# Substitutions in a minibinder against a putative DNA endonuclease

The target was a putative DNA endonuclease, or possibly one domain of it. Its binding site comprised a helix near the N-terminus and neighbouring loops.

Target sequence: MRKLTRTQLRGWSISHLTNAQGGLCPLCGKPIDYSIPREAVVDHDHDTGEIRGVLHRSCNAAEGKVSNAAGRWGAKSTSYADIVPFLENLVQYLKSTGTGLMYPGHKSPEEAAEAKRVKRNKAAAVRRAAAKVRTMPRKET

Starting 77-residue minibinder: SLENTRRLFDRWAREFERVARRARDDPELMADLRYRAEVMRDHLRFLGDESADDPELRRLWEDLYRRFRRLYDRYLG

Folding the sequences together gives this model.
């Protein structure tokens, strides 16, 4: 495996982004702009040293956070050999057809909008009632 | 590809000149301009190294480096 020198790294990364990645970050699919300082990160496998590609700095951070959470709370492992299958299952699960049943107390967007309207109307009614009380004749002491 | 490399440089050059015309009295824009030059210089250095065994890349590199030097000397020299 060829090792790049530190002085070669940025120049190589621009060429790789352009010619192998179509100018896009492989995680978010959006362009990487090298004119923005620190926007591009050369990502590598920390066990082997192999360069994986060029990512947005934010997407690199997001991968780290996602993998850490999946390993800690899901796969119970720090190994990508365990984390990656968990993430594949997570994506498939989220895309799967649900049960067709609604969780108790959940409101549809229409139900939530109606509840908000009812709440506004009740508040206005309370204000109108309070204004009426202020204008009512008082008894003399 | 050589075409993608040329397009990247052309885009860089247009943006470099756009910033340069505004940078004369603006320290933040001057710093931006120097950074843009550093990035392209690193890329051209890499391409120069890779061109040793590729005559078509060498011809492109020579043209792009000449264009880079003109812009650098005009605005940062």
């Amino acid at each position: 495996m060829r090792k790049l020198t530190r002085t070669q790294l940025r120049g190589w990364s621009i060429s790789h982004l352009t010619n192998a990645q179509g100018g896009l970050c492989p995680l978010c699919g959006k362009p990487i702009d090298y004119s923005i300082p620190r926007e591009a990160v050369v990502d590598h496998d920390h066990d082997t040293g192999e360069i994986r590609g060029v990512l947005h700095r934010s997407c690199n951070a997001a991968e780290g956070k996602v993998s850490n959470a999946a390993g800690r709370w899901g796969a119970k492992s720090t190994s990508y050999a365990d984390i990656v299958p968990f993430l594949e299952n997570l994506v498939q699960y989220l895309k799967s057809t649900g049960t067709g049943l609604m969780y108790p107390g959940h409101k549809s967007p229409e139900e939530a909008a109606e509840a908000k309207r009812v709440k506004r109307n009740k508040a206005a009614a309370v204000r109108r009632a309070a204004a009426k009380v202020r204008t009512m004749p008082r008894k003399e002491t | 590809s050589l075409e993608n490399t040329r397009r990247l440089f052309d885009r860089w050059a247009r943006e470099f000149e756009r910033v340069a015309r505004r940078a004369r009295d603006d320290p933040e824009l001057m710093a931006d301009l120097r950074y843009r030059a550093e990035v392209m210089r690193d890329h051209l250095r890499f391409l120069g190294d890779e061109s040793a065994d590729d005559p078509e890349l060498r011809r492109l590199w020579e043209d792009l480096y000449r264009r880079f030097r003109r812009l650098y000397d005009r605005y940062l020299g």

All structures and binding outcomes were computed, and none was tested experimentally. Each mutant was made from, and compared with, the best design so far, initially the starting design. Substitutions always refer to the binder.

## Y35E and F46H

Predicted affinity fell sharply with Y35E and F46H. In binder helix 2, Tyr35 had rested against target Ser35 and Pro37, and Phe46 against target Gly11, Trp12 and Ser15. The mutant could not be placed reliably. More polar side chains probably suited these uncharged patches poorly, although the two effects were not separated.

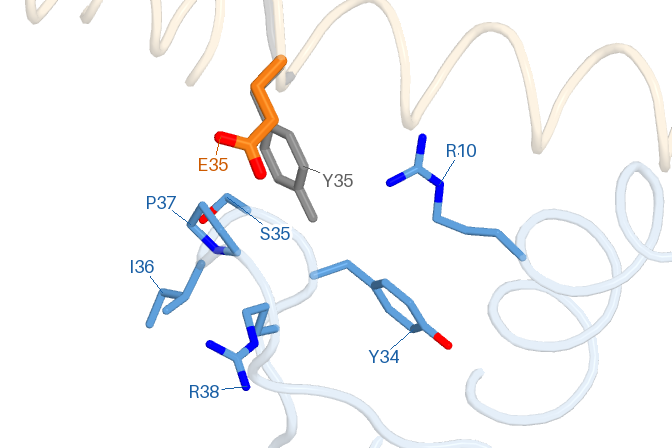
Y35E, overlaid on the earlier pose, near target Arg10 and Tyr34 to Arg38, with the old side chain gray, the new one orange and target residues blue. The close-ups each come from a single predicted structure, whose polar contacts are dashed; the description keeps to bonds found in a majority of the models.

## E38R

E38R was predicted to bind far more weakly. Glu38 in helix 2 had formed a salt bridge with target Arg10, and no dependable binding mode remained. Reversing the charge probably made the two side chains repel.

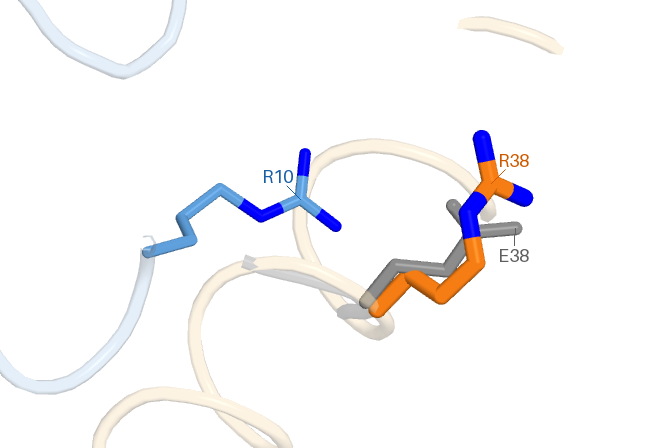
E38R, overlaid on the earlier pose, beside target Arg10.

## R36F, E38Q and D49G

Together, R36F, E38Q and D49G sent computed binding steeply down. In helix 2, Arg36 had lain against target Ser35 and Glu38 had paired with target Arg10, while Asp49 had no consistent partner. The mutant's placement was uncertain. Altered contacts or a helix loosened by glycine could each have contributed.

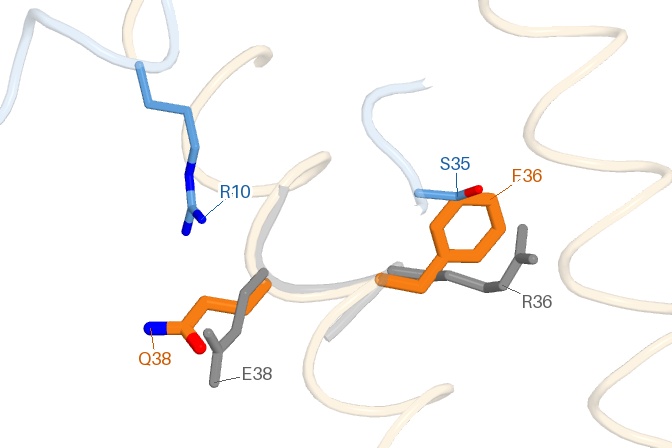
R36F and E38Q, overlaid on the earlier pose, with target Arg10 and Ser35.

## W12P

W12P was expected to hurt binding severely. Trp12 in helix 1 had made no persistent target contact, yet the complex became poorly defined. Proline lacks a backbone hydrogen-bond donor and probably disrupted the helix.

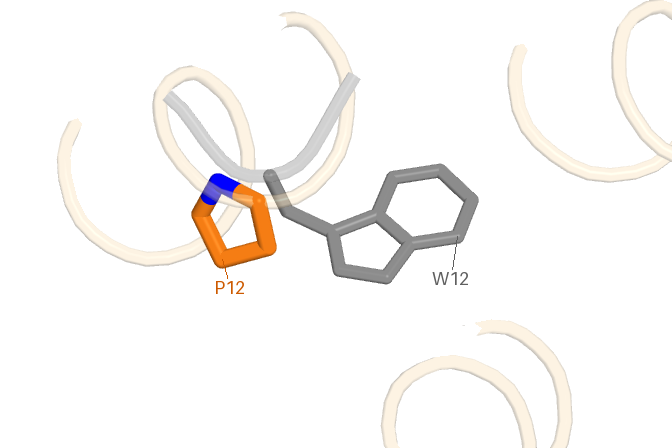
W12P, with no target residue near enough to draw.

## H43Q and E50W

With H43Q and E50W, predicted affinity dropped greatly. In helix 2, His43 had contacted target Ile14 and Ser15, and Glu50 had formed a salt bridge with target Arg2. No convincing complex emerged. Losing the ring, the charge or both may have been responsible.

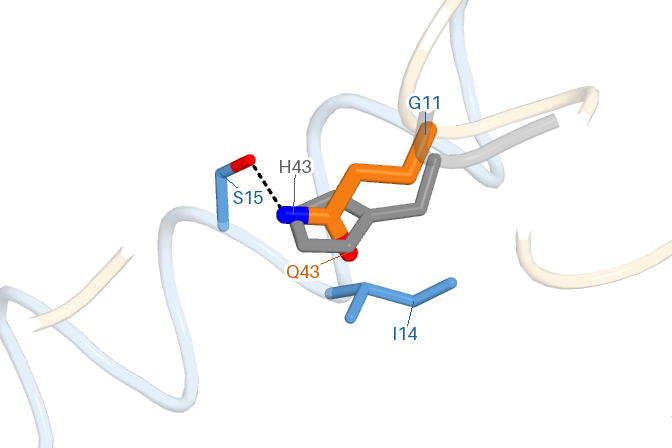
H43Q with target Gly11, Ile14 and Ser15.

## V39T

V39T lowered computed binding. Val39 in helix 2 had nestled against target Arg10 and Tyr34, whereas the mutant had no reliable orientation. Threonine swaps a methyl for a hydroxyl, which suggested that nonpolar character mattered here. The starting design remained the best so far.

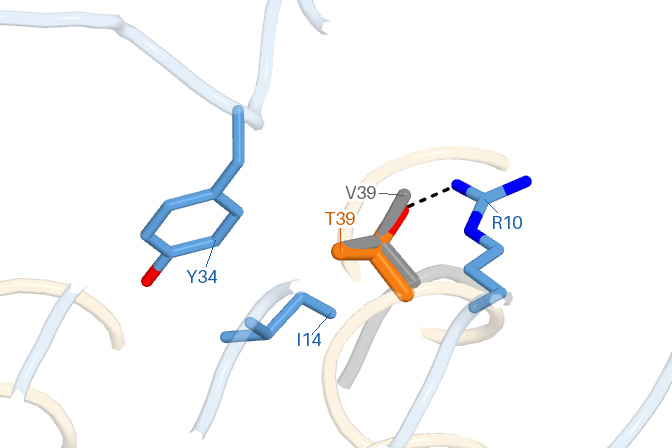
V39T with target Arg10, Ile14 and Tyr34.

## S1G and D49E

Predicted affinity rose with S1G and D49E, and both were carried forward. At the binder's N-terminus, Gly1 kept the backbone hydrogen bond that serine had made to target Asn19. In helix 2, Glu49 gained a hydrogen bond to target Gln8, where aspartate had lacked a stable contact. Glutamate's longer reach was a plausible cause, though it was not tested alone.

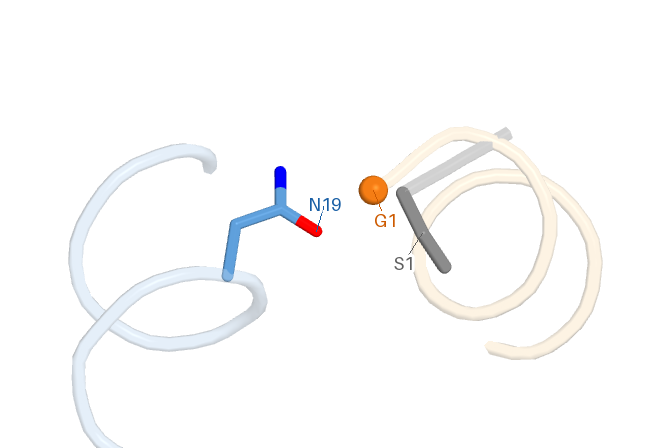
S1G beside target Asn19.

## L8Y

L8Y was predicted to bind more tightly and was retained. Leu8 in helix 1 had only grazed target Ile14 and Thr18, whereas Tyr8 packed against both. The larger ring apparently bridged a gap to the target helix.

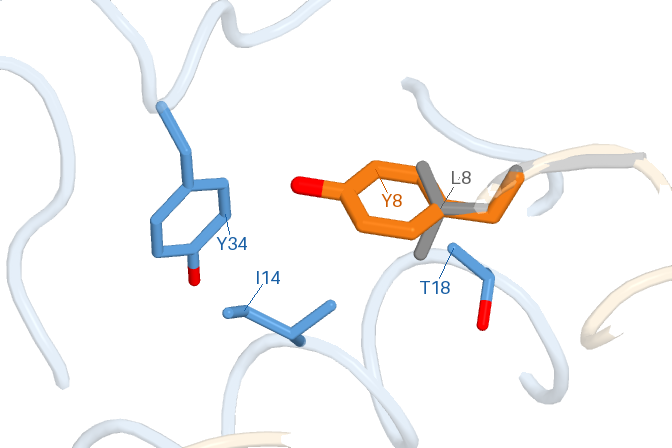
L8Y with target Ile14, Thr18 and Tyr34.

## E17R, D26N and F46Y

E17R, D26N and F46Y left computed binding about level and were not adopted. Binder positions 17, in helix 1, and 26, in a loop, had no regular target partner before or after. Tyr46 covered target Gly11, Trp12 and Ser15 as phenylalanine had, suggesting that either ring fitted.

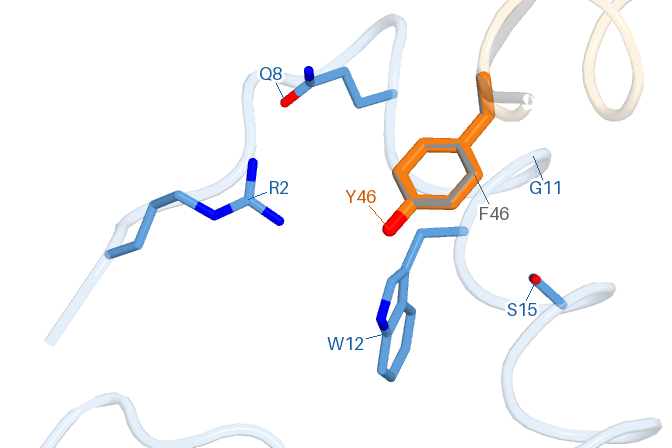
F46Y with target Arg2, Gln8, Gly11, Trp12 and Ser15.

## N4P, W12T and A20G

The combination of N4P, W12T and A20G, all in helix 1, was expected to help and became the best design so far. Pro4, like asparagine, only brushed target Thr18 and Asn19, while positions 12 and 20 still made no lasting contact. Elsewhere, binder Asp42 gained packing against target Arg10, Glu38 lost its salt bridge to that arginine, and Tyr8 lost its packing against target Thr18.

These contacts did not readily explain the gain. They did suggest that E38R had suffered more from repulsion than from a missing salt bridge. Trp12 appeared dispensable, and proline was probably easier to accommodate near the start of the helix than at position 12.

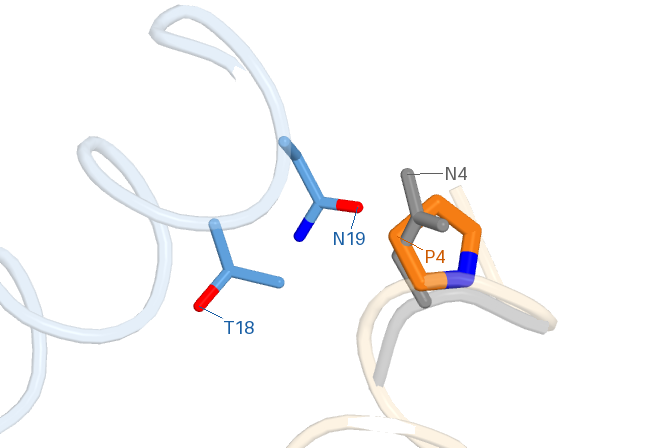
N4P with target Thr18 and Asn19.

## R36Q

Computed binding went far down with R36Q. Gln36 lost arginine's contact with target Ser35, and the binder shifted. Its Tyr35 gave up packing against target Ser35 and a hydrogen bond it had by then formed to target Arg10, while Gly1 lost its bond to target Asn19. Binder Gly1, Pro4 and Thr5 engaged target Thr18 instead. The long arginine may have held helix 2 in register with the target loop.

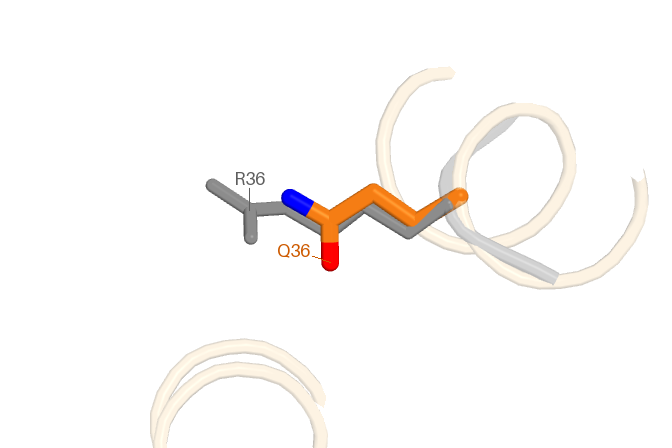
R36Q, with the old binder overlaid on the new pose and no target residue near enough to draw.

## G1N

G1N made little difference to predicted affinity and was not kept. The backbone hydrogen bond to target Asn19 gave way to a glancing contact, suggesting that this terminal bond contributed little.

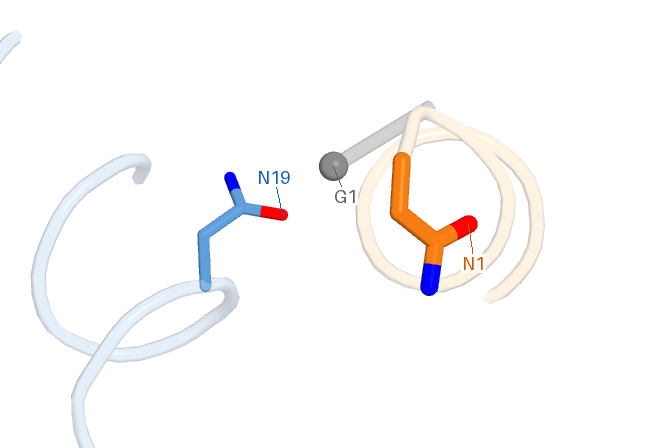
G1N beside target Asn19.

## H43F

The H43F mutant was predicted to bind much more weakly. His43 had by this stage packed only against target Ile14, and phenylalanine reached Ser15 as well. However, the binder lost the Tyr35 hydrogen bond to target Arg10, the Val39 packing against target Tyr34 and the Glu50 salt bridge to target Arg2. The bulkier ring may have disturbed the seating of helix 2 along its length.

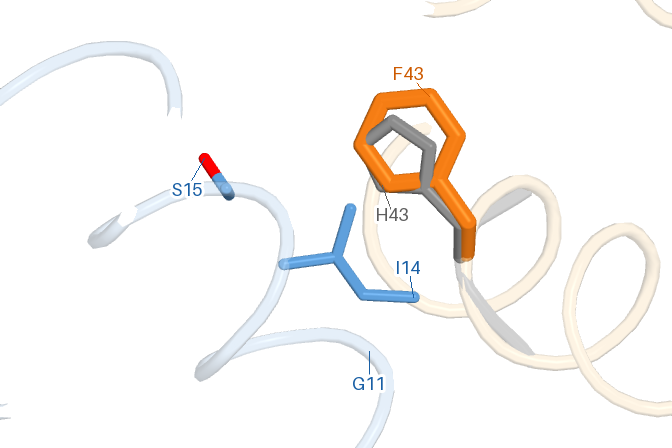
H43F with target Gly11, Ile14 and Ser15.

## G1Q

With G1Q, computed binding was essentially unchanged, so glycine stayed. Gln1 replaced the backbone hydrogen bond to target Asn19 with packing, and binder Pro4 settled against target Thr18. The terminus again appeared tolerant.

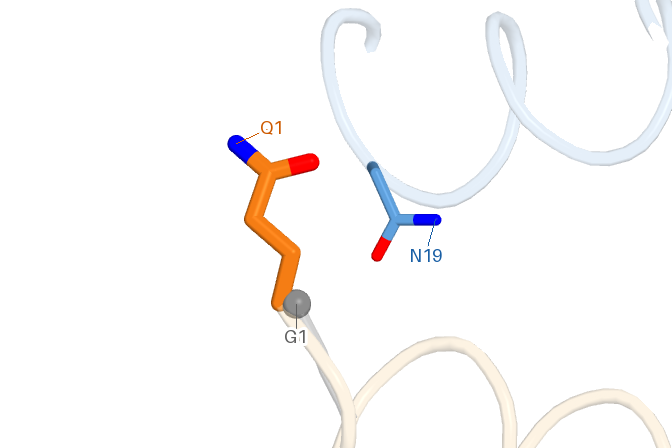
G1Q beside target Asn19.

## D42N and L47I

D42N with L47I produced a large fall in predicted affinity. In helix 2, Asp42 had both packed against and formed a salt bridge with target Arg10, while Leu47 had scarcely reached target Ser15. The mutant's position could not be established. With Glu38 no longer paired, neutralizing Asp42 was a likely cause, but isoleucine, which favors helices less than leucine, may also have contributed.

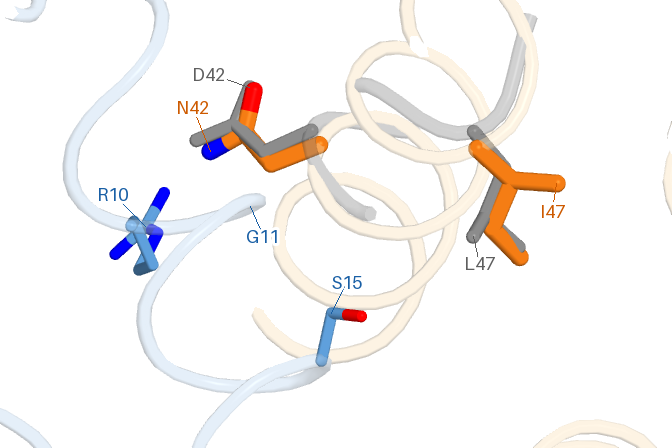
D42N and L47I, overlaid on the earlier pose, with target Arg10, Gly11 and Ser15.

## Y8A, Y35W and V39T

Y8A, Y35W and V39T together were expected to hurt and were not adopted. Ala8 lost tyrosine's packing against target Ile14 and only skimmed Thr18. Trp35 still covered target Ser35 and Pro37, exchanged the hydrogen bond to Arg10 for packing, and hydrogen-bonded to the backbone of target Tyr34. Thr39 stayed against Tyr34 but met Arg10 through a hydrogen bond instead of packing, and binder His43 gained one to target Ser15.

The new polar contacts apparently did not offset the lost packing. This agreed with the single mutants L8Y and V39T, but left the effect of Y35W unresolved.

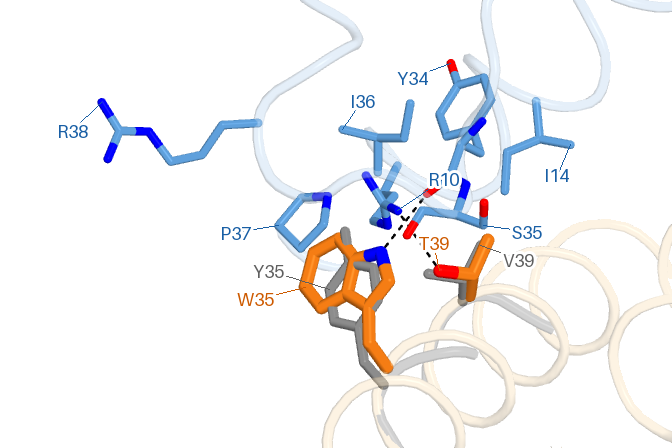
Y35W and V39T with target Arg10, Ile14 and Tyr34 to Arg38.

## The resulting design

The best design overall carried S1G, N4P, L8Y, W12T, A20G and D49E. Its predicted binding was far better than that of the starting design, and its interface was modelled with confidence.

Final sequence: GLEPTRRYFDRTAREFERVGRRARDDPELMADLRYRAEVMRDHLRFLGEESADDPELRRLWEDLYRRFRRLYDRYLG

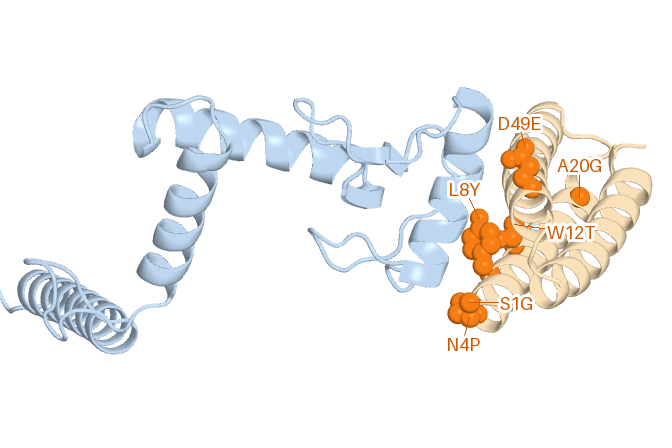
The whole final complex, with the target pale blue, the binder pale orange and side chains that differ from the start as orange spheres.

## What the predictions favored

The predictions favored an interface carried mainly by binder helix 2. Facing target Arg10 and the Tyr34 to Pro37 loop, the preferred set was an aromatic Tyr35, a long Arg36, a nonpolar Val39 and an acidic Asp42. Along the target helix, it was histidine at 43 and phenylalanine or tyrosine at 46, followed by glutamates at 49 and 50 to reach target Gln8 and Arg2. Support for positions 35, 42, 46, 49 and 50 came only from contacts and combined substitutions. Helix 1 added a large ring at position 8 against target Ile14 and a Thr5 hydrogen bond to target Asn19, while position 1 accepted several residues.

The predictions argued against a positive charge at binder position 38, glutamine at 36, a hydroxyl at 39, phenylalanine at 43 and proline in the middle of helix 1. Extra contacts brought no predicted benefit in the mutants that unseated helix 2 to make them.